# Varying a nanobody against the putative mRNA interferase YoeB

The nanobody in this series covered two helices and an adjoining strand of YoeB, a putative mRNA interferase from Bacteroidota. One helix offered leucines and a lysine to CDR1, the other presented hydrophobic and acidic residues to CDR2, and the strand lay alongside CDR3.

Target sequence: MEDETYKLKYSDEYLNHLKKHLKSGQRKVLAKIDSLLDEIETHPTTGTGQVEPLKGYGERNVYSRRIDKKHRLTYEVFEEERYIEILSAYGHYE

Starting nanobody: EVQLVESGGGVVQPGGSLRLSCAASGFDFAFFNMYWYRQAAGIERELIARISFIGNTYYVDSVKGRFTISRDNSENTMYLQMNSLRAEDTGLYYCAKRLNASDVIVDYIWGQGTLVTVSS

The predicted pose of the binder on its target:
């Protein structure tokens, strides 16, 4: 693989959310998260999941993608450093 | 402390097979994508295979069809089955994981590597 991808870092909150999905047996949720992360690594601001920038984070480049009806994946893009922090994967009322 | 320990390297003739292992500790292995890289003499490390936390796999073209990555989350271990080895596969093989946000230092955490030598 030519390394044209972004490097992902996983927040503690995201890891806790992932644990919740694993414990509740949410296989479709987990598969969607995996698919979204693959897209985010190569094209962080385009793709599936109704990509949208989130307001309320000031100068931070925070985005949201739909996992399903209940859940969103949120992440912050650090373009100069070429990495992305995965922030959350549970709930969406924000 | 996060540790990754590679094993299974050795000397093999062209066309041969080896199975590498990566034993992981100090983190919740089942939640992370895991990677195999290799480094030939005088060259930068190159990604060769990835396996996602749900088991989806990805390979660079030069190893597709010859190498198989797998994981056993109950044993905190990742594997690389290498078949039809070629001289150009010679190198030091590393497993890696990505940082979480609480890790202080690097984009990846690396093992010490296991040496694979393919020679006739």
């Amino acid at each position: 693989m030519e390394d044209e991808t972004y490097k992902l870092k996983y927040s503690d909150e995201y890891l806790n959310h992932l644990k919740k999905h694993l414990k509740s047996g949410q296989r479709k949720v987990l598969a969607k998260i995996d698919s979204l992360l693959d897209e985010i690594e190569t094209h962080p601001t385009t793709g599936t999941g109704q990509v949208e920038p989130l307001k309320g984070y000031g100068e931070r480049n925070v985005y949201s993608r739909r996992i399903d009806k209940k859940h969103r994946l949120t992440y912050e893009v650090f373009e100069e450093e070429r990495y992305i922090e995965i922030l959350s994967a549970y709930g969406h009322y924000e | 402390e996060v540790q990754l320990v590679e094993s299974g390297g050795g000397v093999v003739q062209p066309g041969g097979s080896l199975r590498l292992s990566c034993a992981a500790s100090g983190f919740d292995f089942a939640f992370f994508n895991m990677y195999w890289y290799r480094q030939a003499a005088g060259i930068e490390r190159e990604l060769i295979a990835r396996i996602s936390f749900i088991g989806n796999t990805y390979y660079v073209d030069s190893v597709k069809g010859r190498f198989t990555i797998s994981r056993d989350n109950s044993e905190n271990t990742m594997y690389l089955q290498m078949n039809s080895l070629r001289a150009e596969d010679t190198g030091l093989y590393y497993c890696a994981k990505r940082l979480n946000a609480s890790d202080v230092i690097v984009d990846y955490i690396w093992g010490q590597g296991t040496l694979v030598t393919v020679s006739s």

All structures and changes in binding described here were computed, and none was measured. Residues are numbered sequentially along each chain, not by an antibody scheme. Each step was built on and compared with the incumbent, the best design up to that point.

## Step 1: F32V and D107L

In CDR1, Phe32 rested against the target's Tyr10 and Leu15, while Asp107 in CDR3 formed a salt bridge with its Lys7. Substituting valine and leucine was predicted to weaken binding, and the starting design stayed. The variant could not be placed reliably, so lost packing and charge pairing are only plausible causes.

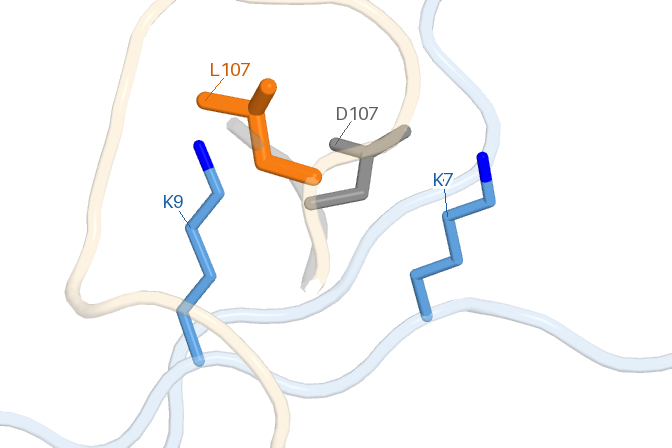
D107L is overlaid on the earlier pose near target Lys7 and Lys9, with the old side chain gray, the new one orange and target residues blue. Only one of the repeated predictions is pictured each time, with dashes for its possible hydrogen bonds; the description keeps to bonds found in a majority of the models.

## Step 2: A101Y

Ala101 in CDR3 shared a backbone hydrogen bond with target Tyr10 and touched Ser11 and Glu85. The tyrosine variant underperformed in silico and was dropped. Its pose was uncertain, but a large ring may not have fitted so close to the strand.

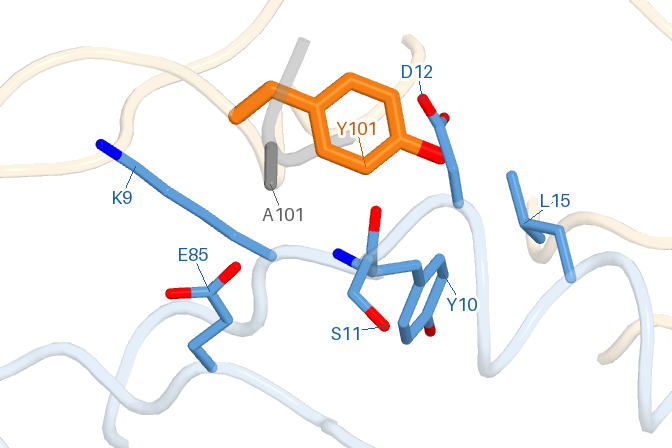
A101Y is overlaid on the earlier pose near target Tyr10, Ser11 and Glu85.

## Step 3: F31L

Phe31 in CDR1 lay against Leu18, Lys19 and Leu22 on the target's first helix. Leucine was predicted to boost binding greatly, and this variant became the incumbent. Leu31 kept the first two partners and exchanged Leu22 for Leu15, while binder Asp107 lost its packing against target Lys7. The smaller, branched side chain probably nested better among the helix's leucines.

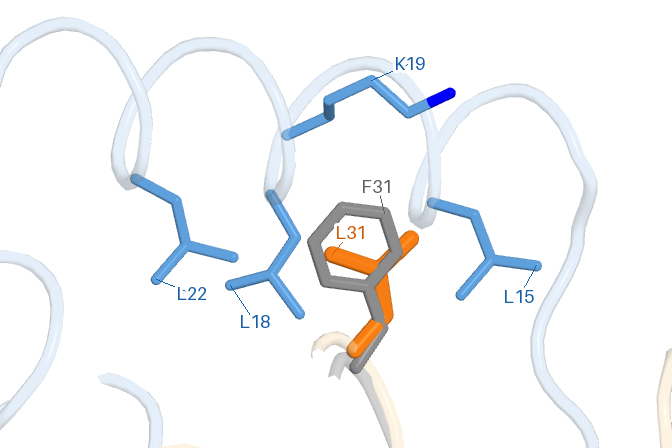
F31L is shown with target Leu15, Leu18, Lys19 and Leu22.

## Step 4: N56K and L99Q

Asn56 in CDR2 hydrogen-bonded to target Asp34. Leu99 in CDR3 touched target Lys9 and paired with the backbone of Tyr10. Together, the substitutions were predicted to strengthen binding, and both were carried forward.

Lys56 made a salt bridge with Asp34, and Gln99 preserved the leucine's contacts. Binder Arg98 gained a hydrogen bond to the backbone of target Tyr6. Either the added charge pair or a more polar residue beside the strand could have helped.

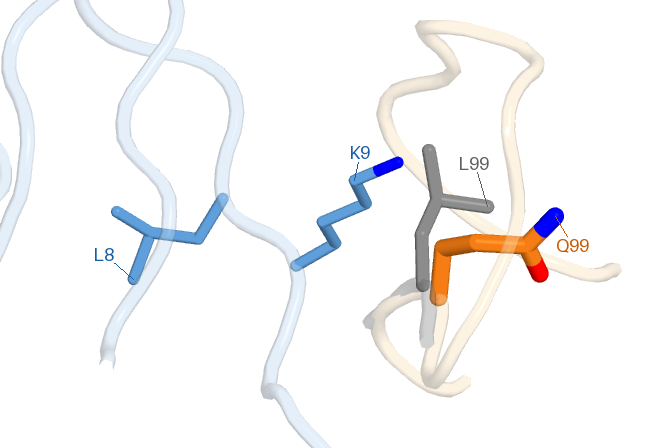
L99Q is shown beside target Leu8 and Lys9.

## Step 5: Y35F and Y58F

The binder's Tyr35 only grazed target Glu41, and its Tyr58 had no consistent partner. Removing both hydroxyls was predicted to impair binding, so the incumbent stood. Neither phenylalanine held a target contact, and binder Gln99 lost its hold on target Lys9 and Tyr10. One of the hydroxyls may have supported CDR3 indirectly.

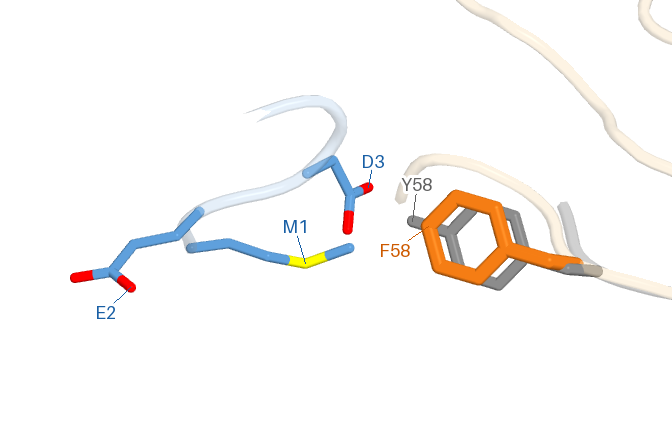
Y58F is shown near target Met1, Glu2 and Asp3.

## Step 6: Y35F and R50Y

Binder Tyr35, at the fringe of target Glu41, was changed along with Arg50 in CDR2, which formed a salt bridge with target Asp38. By the model, this variant was far less likely to bind, and it was discarded.

Tyr50 scarcely reached Asp38, and binder Gln99 again lost its strand contacts. That repetition points to the shared Y35F, while the missing Arg50 salt bridge may explain the larger penalty.

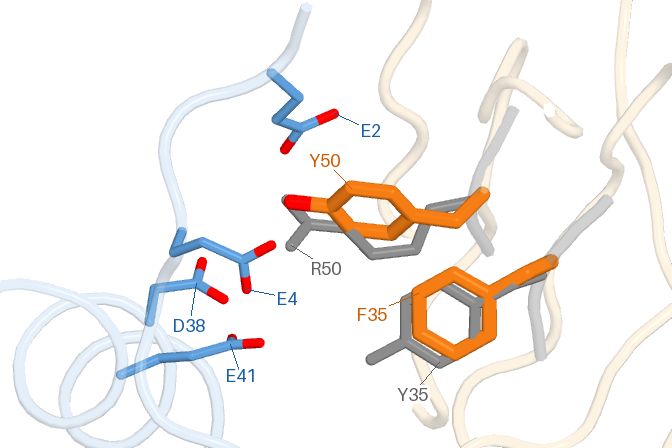
R50Y and Y35F are shown with target Glu2, Glu4, Asp38 and Glu41.

## Step 7: N100R and I105G

Within CDR3, Asn100 brushed target Tyr10 and Leu15, and Ile105 leaned on target Tyr83. The double substitution outperformed the incumbent in silico and replaced it.

Arg100 packed against Leu15, and the backbone of Gly105 hydrogen-bonded to target Lys9. Binder Asp103 took over from Ser102 in bonding to that lysine, and Val106 settled against target Lys7. Glycine's flexibility may have let the loop follow the strand more closely, though neither substitution was tested alone.

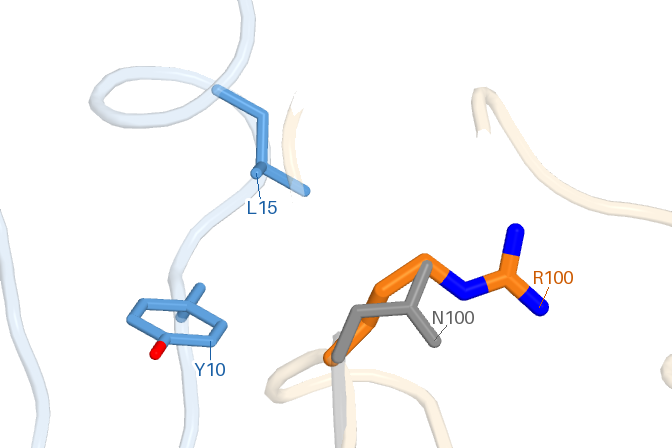
N100R is shown beside target Tyr10 and Leu15.

## Step 8: Y35R and G105Y

Binder Tyr35 made only glancing contact with target Glu41, whereas Gly105 bonded through its backbone to target Lys9. Replacing both was predicted to diminish binding sharply, and neither change was kept. Arg35 found a salt bridge with target Glu4, but Tyr105 lost the backbone bond and binder Val106 left target Lys7. A new charge pair apparently could not make up for a disturbed loop.

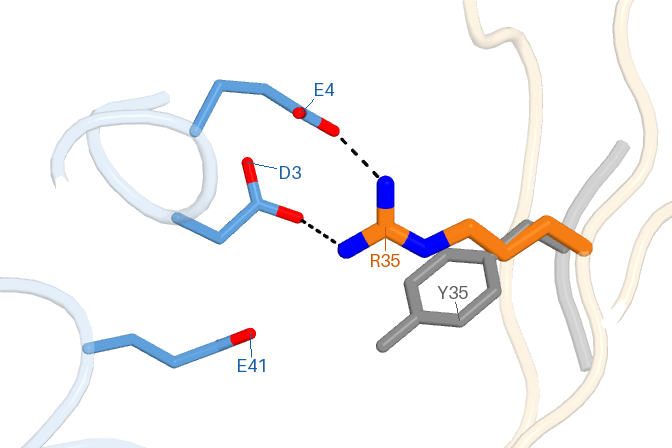
Y35R is shown with target Asp3, Glu4 and Glu41.

## Step 9: S52R and I54L

In CDR2, Ser52 hydrogen-bonded to target Asp34, and Ile54 covered target Leu30, Ala31 and Asp34. The variant underperformed badly in silico and was set aside.

Arg52 made salt bridges with target Asp34 and Asp38, yet Leu54 no longer touched Asp34, and binder Phe53 lost target Leu30 and Ile33. Fitting a long arginine into a serine's space may have cost the loop its hydrophobic packing, although I54L could share the blame.

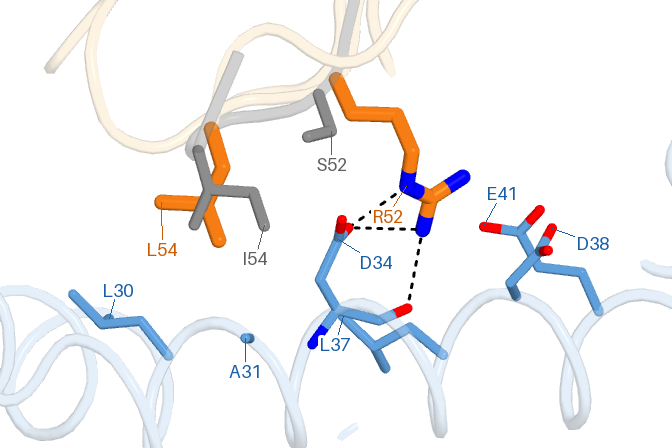
I54L and S52R are shown with target Leu30, Ala31, Asp34 and Asp38.

## Step 10: I54M and R98M

Binder Ile54 sat on target Leu30, Ala31 and Asp34. Arg98 in CDR3 lay across target Leu8 and Tyr10 and paired with Glu41. Two methionines were predicted to weaken binding, leaving the incumbent in place. Met54 lost Ala31, while Met98 kept the packing but could not form the salt bridge. Either loss might account for the result.

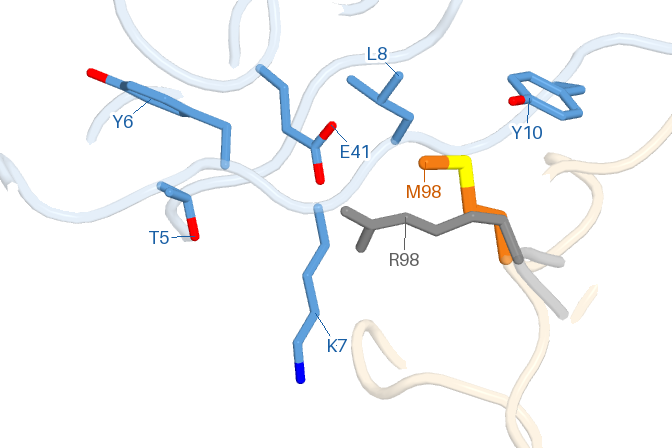
R98M is shown with target residues including Leu8, Tyr10 and Glu41.

## Step 11: N33H and G105D

Asn33 in CDR1 lightly touched target Tyr10 and Asp34, and binder Gly105 held its backbone bond to target Lys9. The model made this variant much less likely to bind, and it was not retained. His33 remained a marginal contact, Asp105 lost the bond, and binder Arg98, Gln99 and Val106 each lost packing along the strand. As in step 8, removing the glycine may have unsettled CDR3.

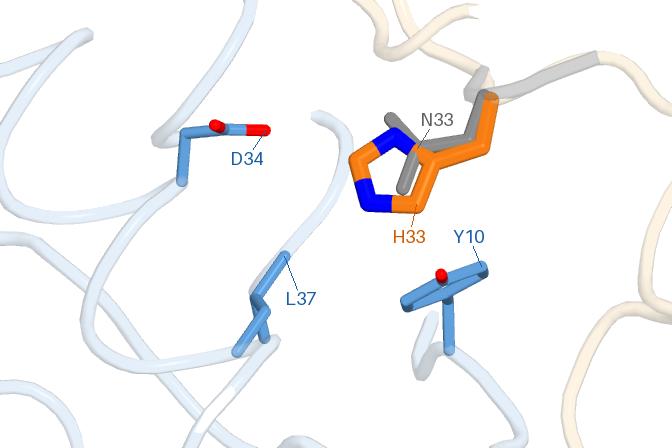
N33H is shown with target Tyr10, Asp34 and Leu37.

## Step 12: F53A

Phe53 in CDR2 spanned both target helices, touching Leu18, Leu30, Ile33 and Asp34. Trimming it to alanine was predicted to impair binding severely, so phenylalanine stayed. The nanobody shifted, leaving Ala53 against target Leu22, and binder Ser52 and Ile54 both lost target Asp34. This single substitution suggests that the ring anchored the whole loop.

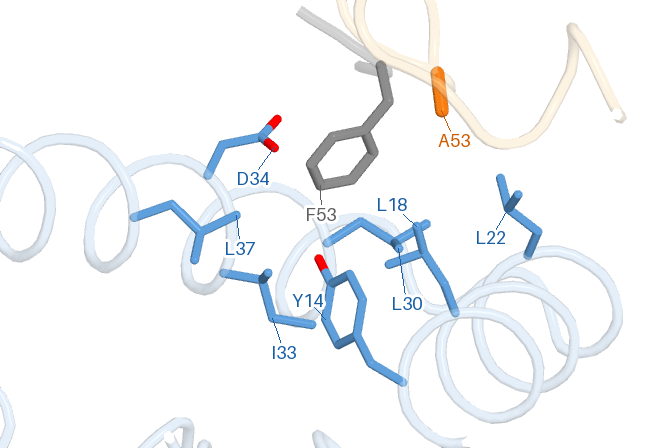
F53A is shown with target Leu18, Leu22, Leu30, Ile33 and Asp34.

## Step 13: Q99W

Binder Gln99 lay against target Lys9 and shared a backbone hydrogen bond with Tyr10. Tryptophan was predicted to diminish binding greatly and was rejected. Trp99 had no lasting target contact, and the neighboring Arg100 and Ala101 also lost contacts, including the other backbone bond to Tyr10. Since leucine and glutamine had both been accommodated, the bulky ring was the likely problem.

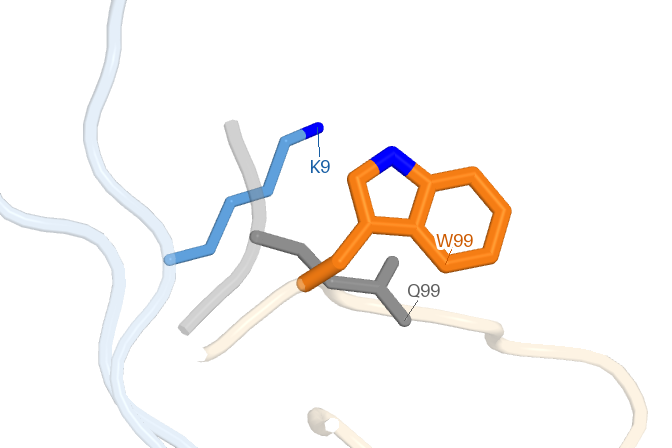
Q99W is shown beside target Lys9.

## Step 14: D28N

Asp28 in CDR1 formed a salt bridge with target Lys19. Its neutral counterpart, asparagine, left predicted binding essentially unchanged, and the incumbent remained. Asn28 only skimmed the lysine, so the bridge seems to have contributed little, as is common when water competes for surface charges.

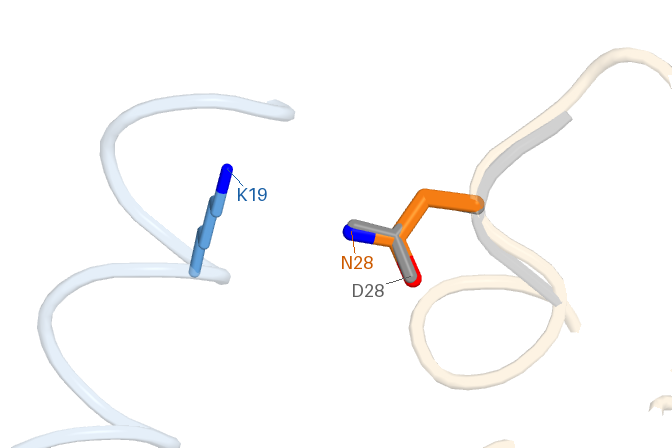
D28N is shown beside target Lys19.

## Step 15: R100D and A101T

Binder Arg100 rested on target Leu15, while Ala101 bonded to the backbone of target Tyr10 and touched Glu85. This pair of substitutions underperformed in silico and went no further. Thr101 made a backbone bond to target Lys9, but both CDR3 backbone bonds to Tyr10 disappeared. Threonine's branching may have hindered the pairing, consistent with step 2, or the aspartate may have suited this site poorly.

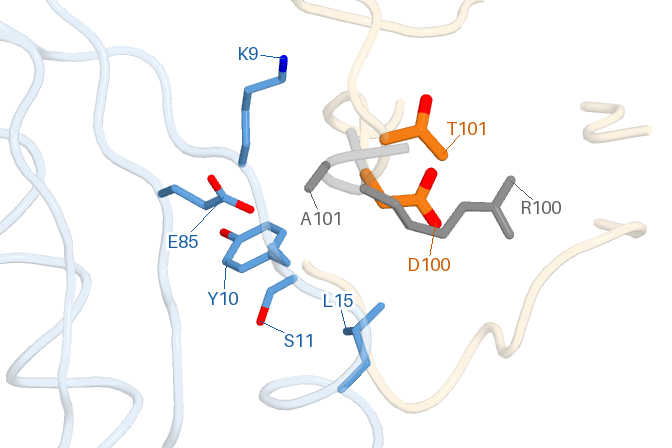
A101T and R100D are shown with target Lys9, Tyr10, Leu15 and Glu85.

## Step 16: K56R

Binder Lys56 was paired with target Asp34. Arginine performed about equally in silico, so lysine was kept. Arg56 bridged to both Asp34 and Asp38, but the latter already had a partner in binder Arg50, which may be why the extra bridge brought no clear benefit.

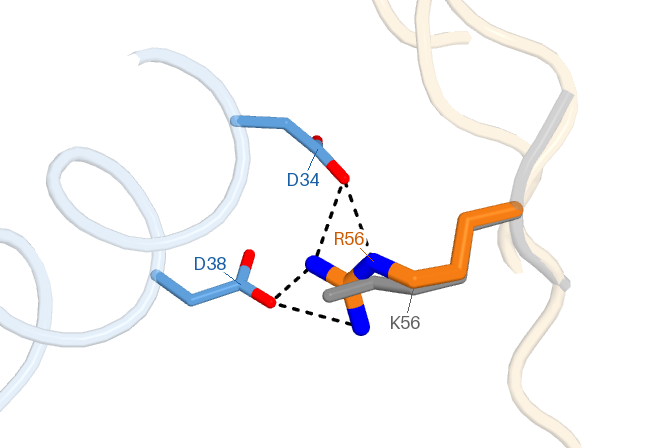
K56R is shown with target Asp34 and Asp38.

## Step 17: Y35I and G105D

Binder Tyr35 sat just within reach of target Glu41, and Gly105 hydrogen-bonded to target Lys9. These substitutions were predicted to weaken binding substantially, and the incumbent held. Neither new residue kept a stable contact, and binder Gln99 and Val106 lost their packing on the strand. Every replacement of Gly105 had now cost its backbone bond, although each came with a second substitution.

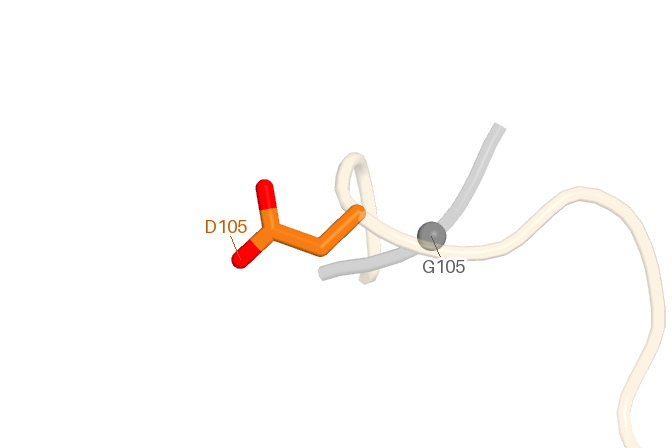
G105D is shown with no target residue close enough to be drawn.

## Step 18: K56N and R100N

Binder Lys56, paired with target Asp34, and Arg100, resting on target Leu15, were both returned to asparagine. Predicted binding stayed about level, and the incumbent was retained. Asn56 hydrogen-bonded to Asp34, while Asn100 made only faint contacts. This hints that L99Q and I105G mattered more in steps 4 and 7, though the two reversions could have offset each other.

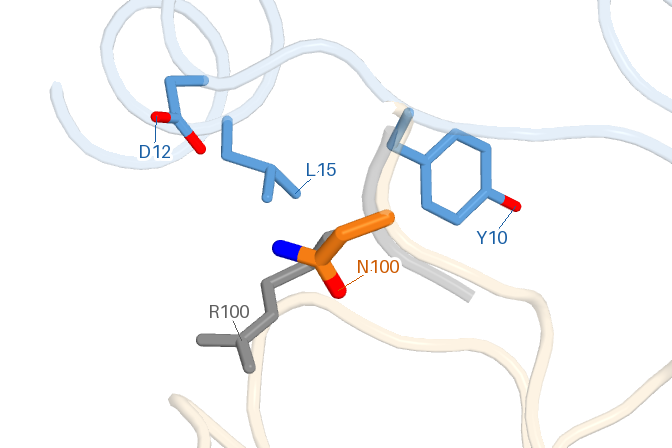
R100N is shown with target Tyr10, Asp12 and Leu15.

## The design with F31L, N56K, L99Q, N100R and I105G

The incumbent from step 7 ranked best overall. Its interface was modelled with confidence, and its five substitutions together were predicted to improve binding greatly over the start.

Final nanobody: EVQLVESGGGVVQPGGSLRLSCAASGFDFALFNMYWYRQAAGIERELIARISFIGKTYYVDSVKGRFTISRDNSENTMYLQMNSLRAEDTGLYYCAKRQRASDVGVDYIWGQGTLVTVSS

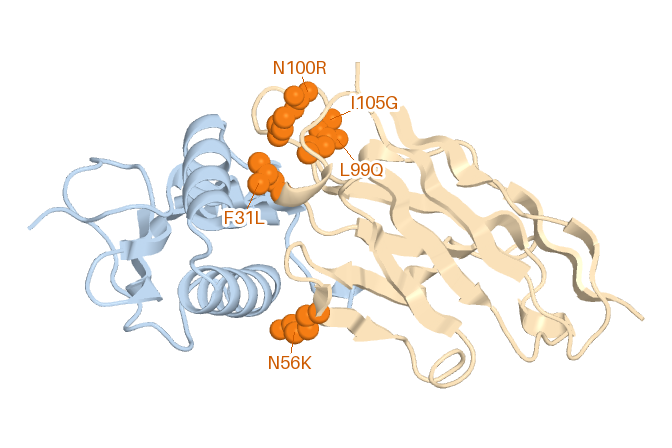
The whole complex is shown with the target pale blue, the nanobody pale orange and side chains that differ from the start as orange spheres.

## What this target wants from a binder

Against the helices, the predictions favor well-fitted hydrophobic side chains on the binder: leucine at position 31 and a phenylalanine at 53 that reaches both helices, flanked by a small Ser52 and a branched Ile54. They also favor keeping Arg50 and Arg98 opposite target Asp38 and Glu41, although that evidence comes from paired substitutions. Binder positions 28, 56 and 100 appear more tolerant, accepting asparagine in place of a charged residue.

Along the strand, the predictions favor a CDR3 whose backbone bonds to target Lys9 and Tyr10, with glutamine at 99, alanine at 101 and glycine at 105, perhaps supported by Tyr35. They argue against bulky rings at 99 or 101, against replacing Gly105 or Tyr35, and against adding salt bridges at the expense of packing or backbone hydrogen bonds.